A nanobody against Ycf34, step by step

How do you fit one protein surface against both charge and grease? That is the problem posed by this site on Ycf34, from Prochlorococcus, where a helix rich in charged and polar side chains lies beside strands bearing hydrophobic ones. Every structure and binding outcome here is a computer prediction, not a measurement.

Here is the target: MCICINCKWVDRCKTYHDVEKNHKVEHLTSYPDVNAKNPLIHVSLVEEKNGNVSIEWDVRSCSSFYEEIGRWSKIKPGIQVPA

And here is the starting nanobody: EVQLVESGGGLVQPGRSLTLSCAASGFISDDDVMGWYRQAPGKQRELVAAIFLRLTAYADSVKGRFTISRDNAKNSIYLQMNSLRPEDTALYYCALDKDDPDKPSWTSPDYWGQGTQVTVSS

The two are predicted to dock like this:
Amino acid sequence: MCICINCKWVDRCKTYHDVEKNHKVEHLTSYPDVNAKNPLIHVSLVEEKNGNVSIEWDVRSCSSFYEEIGRWSKIKPGIQVPA
Amino acid sequence: EVQLVESGGGLVQPGRSLTLSCAASGFISDDDVMGWYRQAPGKQRELVAAIFLRLTAYADSVKGRFTISRDNAKNSIYLQMNSLRPEDTALYYCALDKDDPDKPSWTSPDYWGQGTQVTVSS
């Protein structure tokens, strides 16, 4: 689970912007301006039912994290949070 | 079309450092995922570290000791391995997953090197 969806900076963060690029999802902004400090990123391999192996990138902690629960959903109301 | 050649492996004492290099031939983009995997005798291949744009990620067993980096001018990635332990002994592979707008960005690597042996022993 990526903590960034509950972070005040989610729509300004360069690290989350790269996560969006990797997952090929729509960016919250084209011009992120916040550099995250010490983001801890975990990568795991997940075998899918069709035999493909996927790589999941997950931000587990970050020194710049500023908790705002539901921040992503406030920016995109009614839209499902990306995995 | 992409070939990966690892170098820098060897025999070292516990607590010492090594730097692995992986040179890629062919076109490499910042949007490609590159990484290091390792396989010890009798074990499955495991992810050690990966890099994508500004994102770097590490297996828990190497976090704080290993650092992955990329030099796009040289089409190369590196693995700085500090505080080496006997359990780090393995064949280390460089790997690359090419970015493709028509496929999920979370597929497994498309290209693998032949590996470079790292042995940590007294």
């Amino acid at each position: 689970m990526c903590i960034c969806i509950n972070c005040k900076w989610v729509d300004r963060c360069k690290t989350y912007h790269d996560v969006e690029k990797n997952h090929k999802v729509e960016h919250l902004t084209s011009y992120p301006d916040v550099n995250a400090k010490n983001p801890l990123i975990h990568v795991s391999l997940v075998e899918e039912k069709n035999g493909n192996v996927s790589i999941e990138w997950d931000v587990r902690s970050c020194s710049s994290f500023y908790e705002e629960i539901g921040r992503w959903s406030k920016i995109k109301p009614g839209i499902q949070v990306p995995a | 079309e992409v070939q990966l050649v690892e170098s820098g492996g060897g025999l070292v004492q516990p607590g010492r450092s090594l730097t692995l290099s992986c040179a890629a031939s062919g076109f490499i983009s910042d949007d490609d995922v590159m990484g290091w995997y390792r396989q010890a005798p009798g074990k499955q291949r495991e992810l050690v570290a990966a890099i994508f744009l500004r994102l770097t990620a590490y297996a828990d067993s190497v976090k704080g000791r290993f650092t992955i980096s990329r030099d796009n001018a040289k089409n190369s990635i590196y693995l700085q391995m500090n505080s080496l332990r006997p359990e780090d002994t393995a064949l280390y592979y460089c790997a690359l997953d090419k970015d493709d707008p028509d496929k999920p960005s979370w597929t497994s690597p498309d290209y693998w090197g032949q590996g470079t042996q790292v042995t940590v022993s007294s």

We number sequentially along each chain, without an antibody scheme. At the outset, the binder's CDR2 spans the target's helix and strands, CDR1 reaches target K21, and CDR3 meets target K24 and I55. Each step alters the current lead, the best design so far.

We begin with D100W in CDR3, where the aspartate has a backbone hydrogen bond with target K24. The variant probably binds about as strongly, so the lead stays. Tryptophan only grazes K24. Binder S105 gains contact with target H23, while binder W106 loses its backbone bond to target I55, and these shifts may roughly cancel.

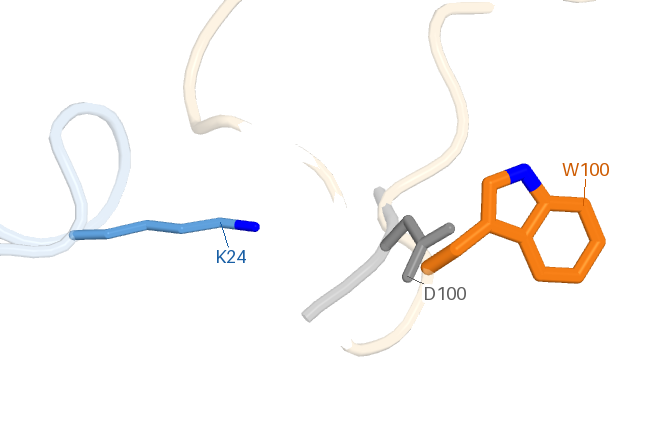
D100W beside target K24, with the old side chain gray, the new one orange and the target blue. Only one of the repeated predictions is pictured each time, with dashes for its possible hydrogen bonds; a bond that most other predictions lack is treated as absent in the text.

Next is R54Y in CDR2. The arginine lies against target K14 and D18, holding D18 by a salt bridge and a backbone hydrogen bond. The predicted interaction loses a great deal of strength against the current lead. No reliable complex emerges, plausibly because tyrosine cannot replace the charge pairing.

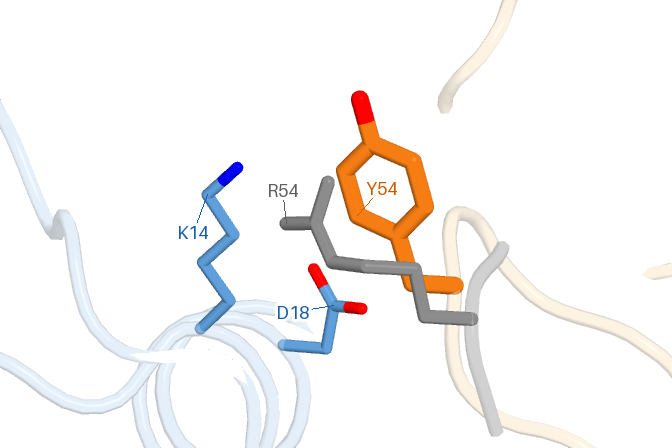
R54Y with target K14 and D18.

Now take S105W+W106L in CDR3. The serine brushes target N22 and K24, and the tryptophan rests on target I55, their backbones hydrogen bonded. One would expect this variant to bind more weakly than the current lead. Its placement is uncertain, and we cannot tell which change is responsible.

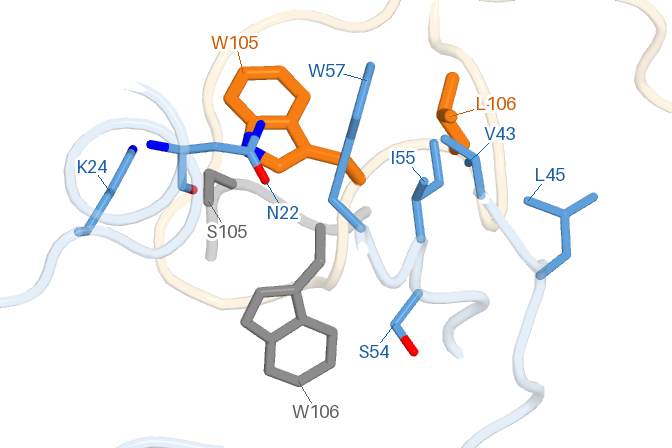
S105W+W106L laid onto the earlier design's pose, with target N22, K24, V43, L45, S54, I55 and W57.

T56R changes a CDR2 threonine that hardly reaches target I41. So here's the deal: it is predicted to bind better, and it becomes the current lead. Arginine also just grazes I41, but binder Y58 gains a backbone bond with that residue, and framework Y37 and L47 settle against target L45 and I55, respectively. The benefit may be indirect, through how the binder sits.

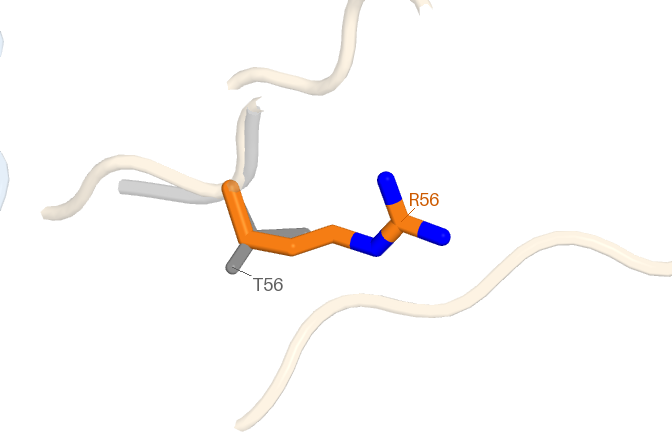
T56R, with no target residue close enough to be drawn.

In CDR1, D31W replaces an aspartate that forms a salt bridge with target K21. This variant probably binds far less strongly. It has no dependable bound structure; losing the charge pair, adding a bulky ring, or both could be the cause.

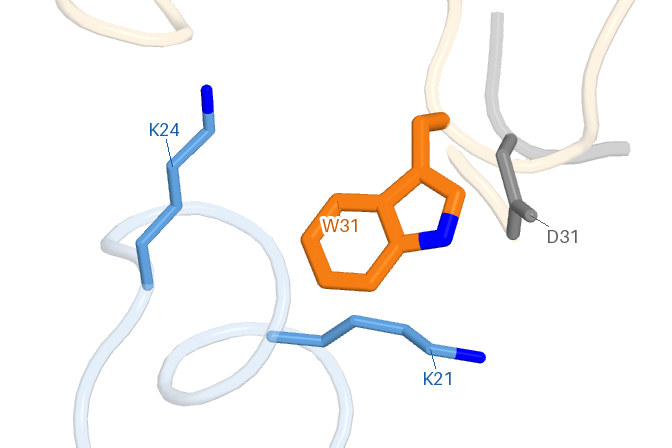
D31W with target K21 and K24.

A50Y changes a CDR2 alanine that sits against target W57. The modelled interaction loses strength against the current lead. Tyrosine hydrogen bonds to target N22 and contacts target I55 and W57, yet binder L47, F52 and L55 lose contact with target I55, W57 and T15, respectively. The ring seems to win its contacts at its neighbors' expense.

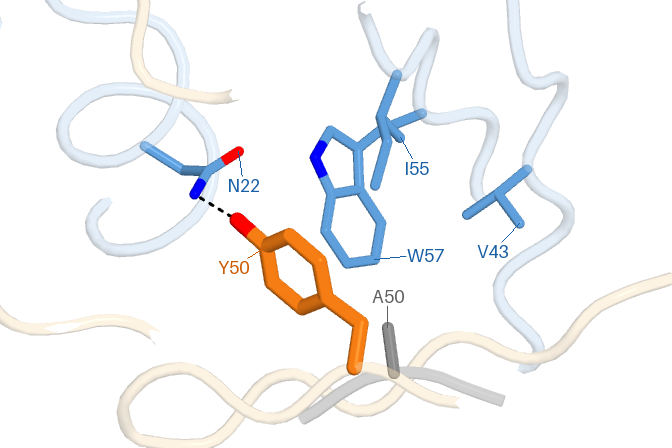
A50Y with target N22, V43, I55 and W57.

Also in CDR2, A57I changes an alanine nestled among target I41, V43 and W57. We would expect weaker binding than with the current lead. Isoleucine touches those same residues, but framework contacts with target V43 and L45 disappear, suggesting that its bulk props the surfaces apart.

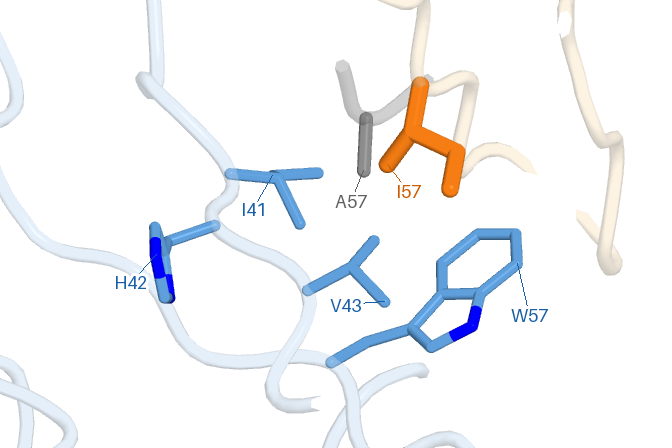
A57I with target I41, H42, V43 and W57.

A57L puts leucine in place of that same alanine, over the same hydrophobic patch. Here the story is much worse predicted binding. No convincing arrangement appears, and together with isoleucine this suggests that space is tight, however suitable a greasy side chain looks.

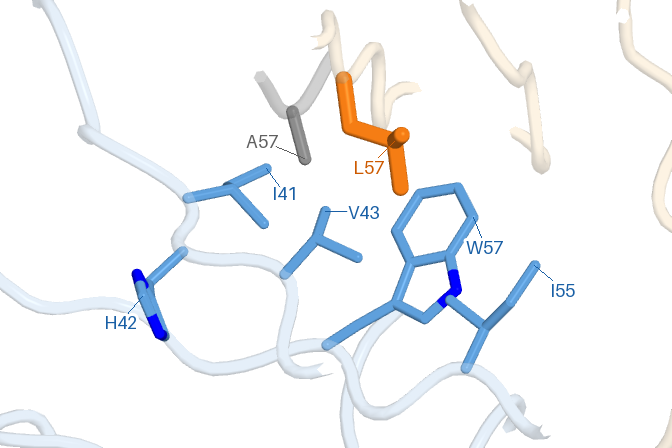
A57L with target I41, H42, V43, I55 and W57.

F52Y+S105I involves two loops. The CDR2 phenylalanine contacts target K21, N22 and W57, while the CDR3 serine now hydrogen bonds to N22. The variant probably binds much less strongly. We have no trustworthy structure to inspect. Isoleucine lacks serine's hydroxyl and tyrosine adds one that needs accommodating, so either could matter.

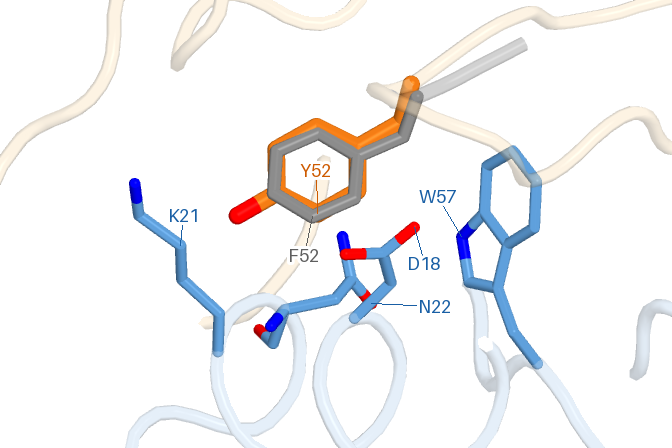
F52Y with target D18, K21, N22 and W57.

W106Y changes the CDR3 tryptophan, which lies on target S54 and I55 and pairs with the I55 backbone. The computed interaction gains strength, and this becomes the current lead. Tyrosine keeps the backbone bond but lies against target N22 and K24. Binder V33 gains contact with target W57 and binder Y58 bonds to target H42, though binder S105 loses its bond to the N22 backbone. A smaller, more polar ring may suit these surroundings.

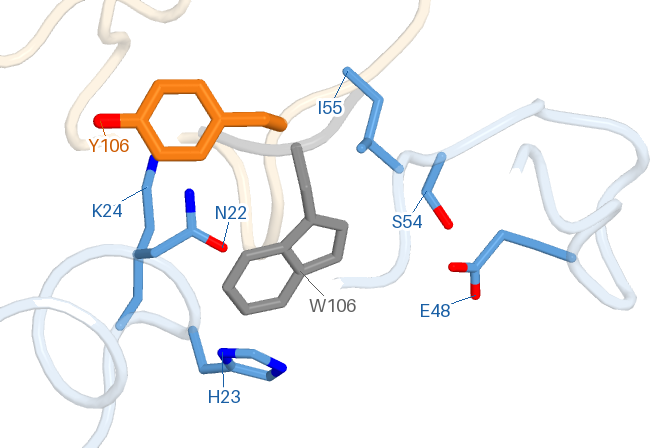
W106Y with target N22, H23, K24, E48, S54 and I55.

Then comes F52L+Y106N. The phenylalanine touches target K21, N22 and W57; the tyrosine touches target N22 and K24 and bonds to the I55 backbone. One would expect tighter binding, and both changes join the lead. Leucine contacts just N22, while asparagine keeps the backbone bond, rests on I55 and hydrogen bonds to W57. Target K21 trades its salt bridge with binder D31 for one with binder D99, which gives up K24. Smaller side chains may let the loops settle more comfortably, but neither change can take sole credit.

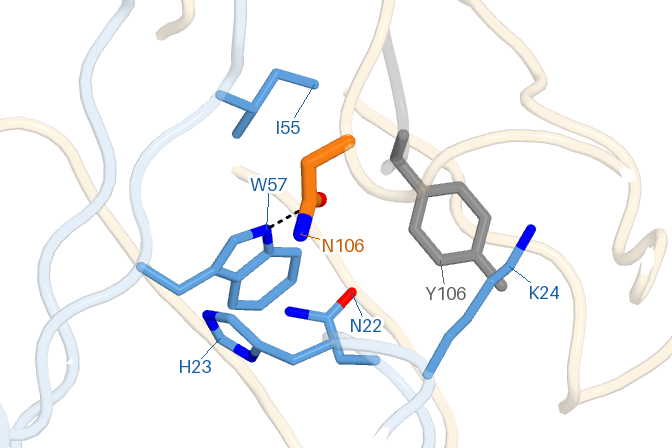
Y106N with target N22, H23, K24, I55 and W57.

S105E changes the CDR3 serine, now tucked against target H23 and K24. So here's the prediction: it binds far worse. The complex is left undefined. A nearby lysine might seem to invite glutamate, but perhaps there is no room for a longer, charged side chain.

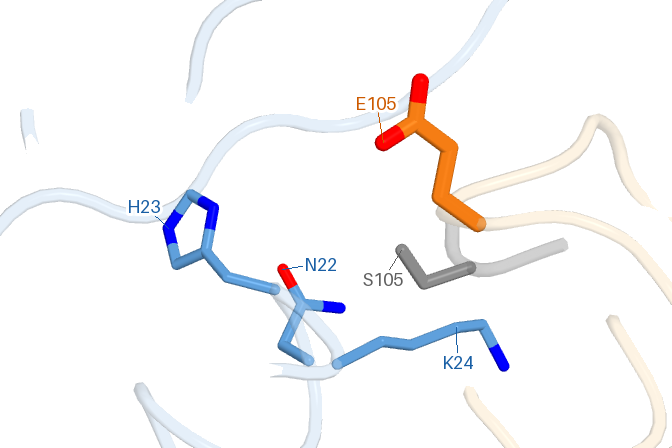
S105E with target N22, H23 and K24.

With R56I we revisit the CDR2 arginine that skims target I41. This variant probably binds far less strongly, and it finds no clear seat on the target. Direct contacts do not explain that. Both isoleucine and the original threonine branch close to the backbone, which might disfavor the loop's binding shape.

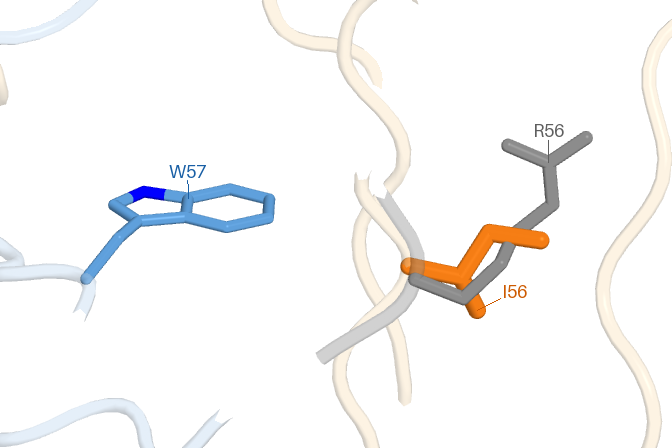
R56I with target W57.

R54F replaces the CDR2 arginine that still lies along target K14 and pairs with target D18. The predicted interaction loses much of the lead's strength. As with tyrosine, no credible complex results, which supports the idea that a neutral ring cannot stand in for this positive charge.

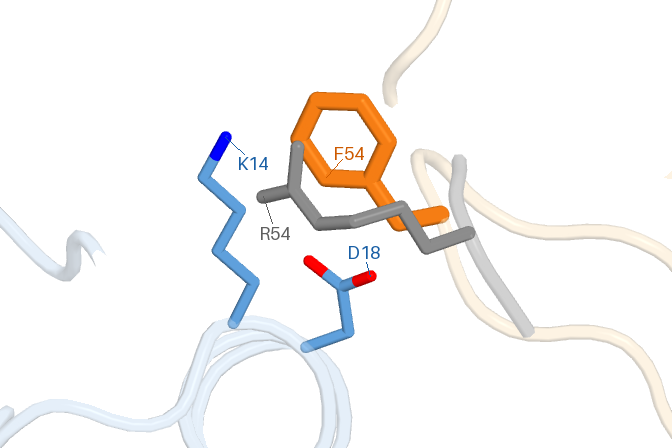
R54F with target K14 and D18.

In CDR3, P104Y changes a proline in glancing contact with target K24. We would expect much weaker binding than with the current lead. Tyrosine finds no lasting partner, and binder K103 loses its backbone bond with K24, although binder D99 regains its salt bridge there. Proline's rigidity may be what shapes this loop.

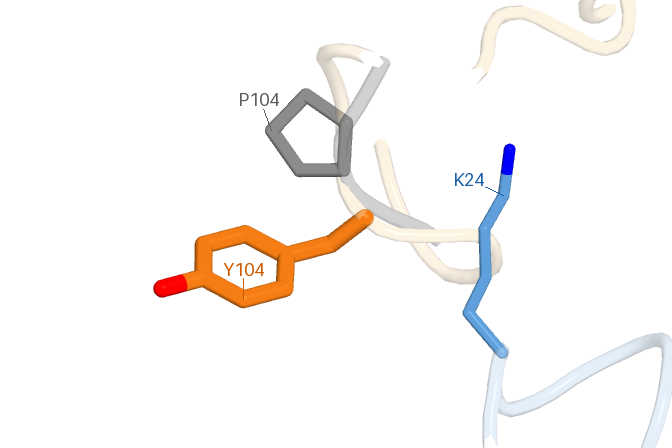
P104Y with target K24.

A59P+S108T changes a CDR2 alanine that brushes target V43 and a CDR3 serine that brushes target V53. The upshot is about the same predicted binding, so the lead stays. Both new residues remain at the margins. Binder N106 gains a hydrogen bond to target N22 as binder D60 loses one to target H42, possibly an even trade.

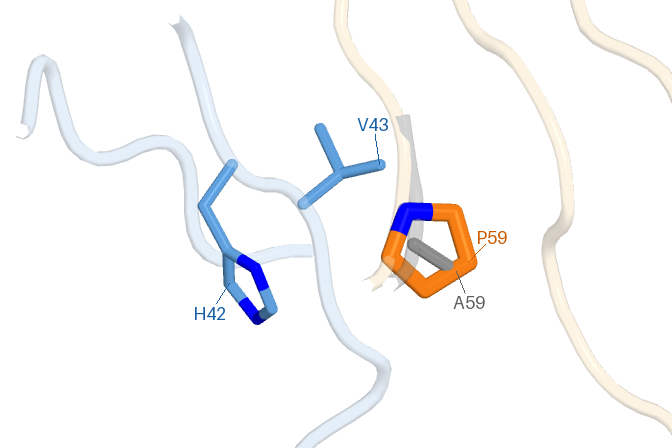
A59P with target H42 and V43.

Consider L55F+R56Y in CDR2. The leucine fits among target D18, V19, I41 and W57, and the arginine only grazes I41. The variant probably binds much less strongly. Its position is unresolved. Phenylalanine might crowd the junction of helix and strands, but replacing the arginine alone has already proved costly, so we cannot assign blame.

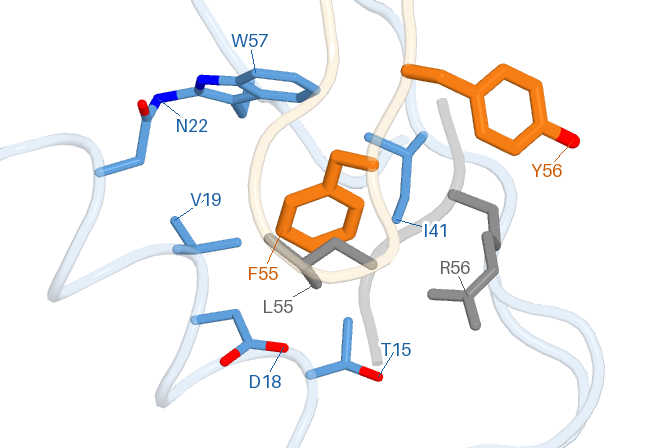
L55F+R56Y with target T15, D18, V19, N22, I41 and W57.

T107M changes a CDR3 threonine in light contact with target V53 and I55. The modelled interaction falls far below the lead in strength. There is no reliable bound arrangement, and threonine's sparse contacts do not explain so large a loss.

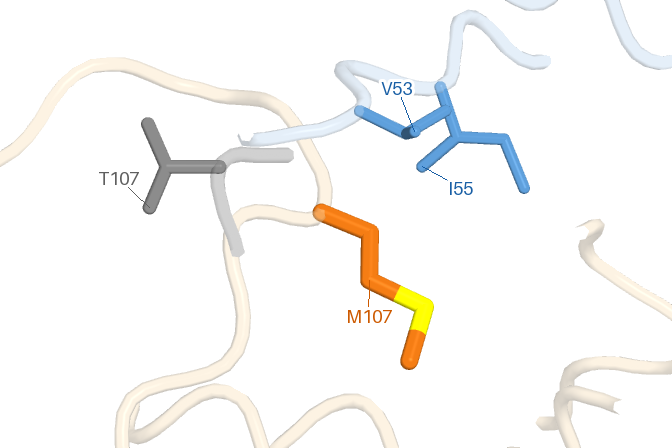
T107M with target V53 and I55.

D100Y+S108R changes the CDR3 aspartate that has a backbone bond with target K24, along with the serine at the edge of target V53. One would expect far weaker binding than with the current lead. No firm picture of the complex emerges. Both positions tolerate other replacements in earlier steps, so the shift toward positive charge near a lysine-bearing surface may matter, though neither change is tested alone.

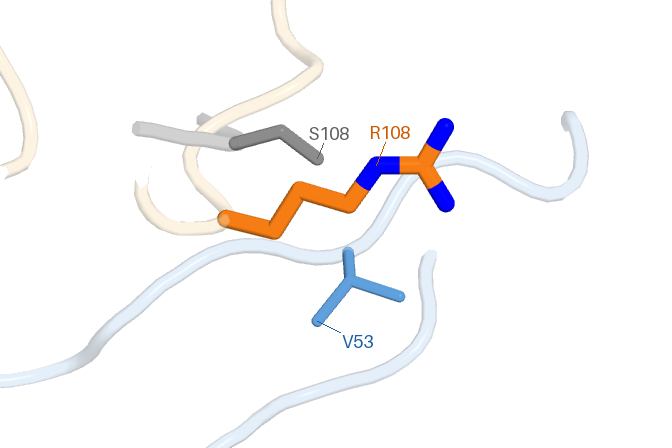
S108R with target V53.

The best design overall therefore carries F52L+T56R+W106N. It is predicted to bind far better than the start, and its interface is modelled with confidence.

Here is its sequence: EVQLVESGGGLVQPGRSLTLSCAASGFISDDDVMGWYRQAPGKQRELVAAILLRLRAYADSVKGRFTISRDNAKNSIYLQMNSLRPEDTALYYCALDKDDPDKPSNTSPDYWGQGTQVTVSS

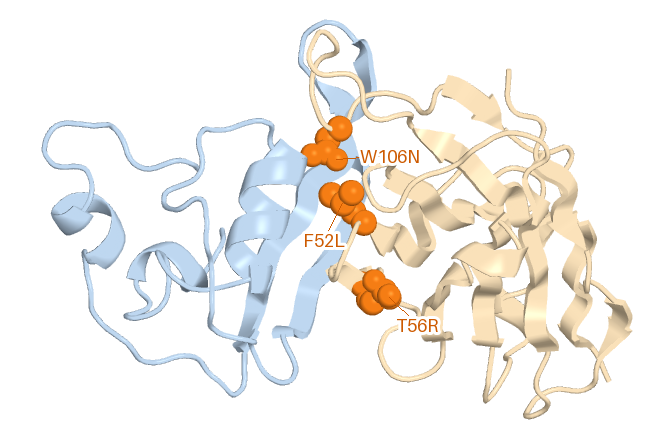
The whole final complex, with the target pale blue, the binder pale orange and the side chains that differ from the start as orange spheres.

So what does this target want? Along its helix and the adjoining loop, the predictions favor matched charges and backbone bonds: binder R54 against target D18, binder D99 against target K21, and binder D100 and K103 holding target K24. On the hydrophobic patch around target I41, V43 and W57, they favor a close fit, with alanines at binder positions 50 and 57 and leucine retained at 55. Framework Y37 and L47 extend that cover to target L45.

They also favor backbone pairing with the strands, from binder Y58 to target I41 and V43, and from binder position 106 to target I55. Asparagine does best at 106 when accompanied by leucine at 52, and arginine is preferred at binder position 56 despite hardly touching the target.

As for what to avoid in the binder, the predictions argue against aromatic rings at 31, 50 and 54, extra bulk at 57, and glutamate in place of the small S105. They also favor keeping P104 and T107, since a residue with little direct contact is not necessarily free to change.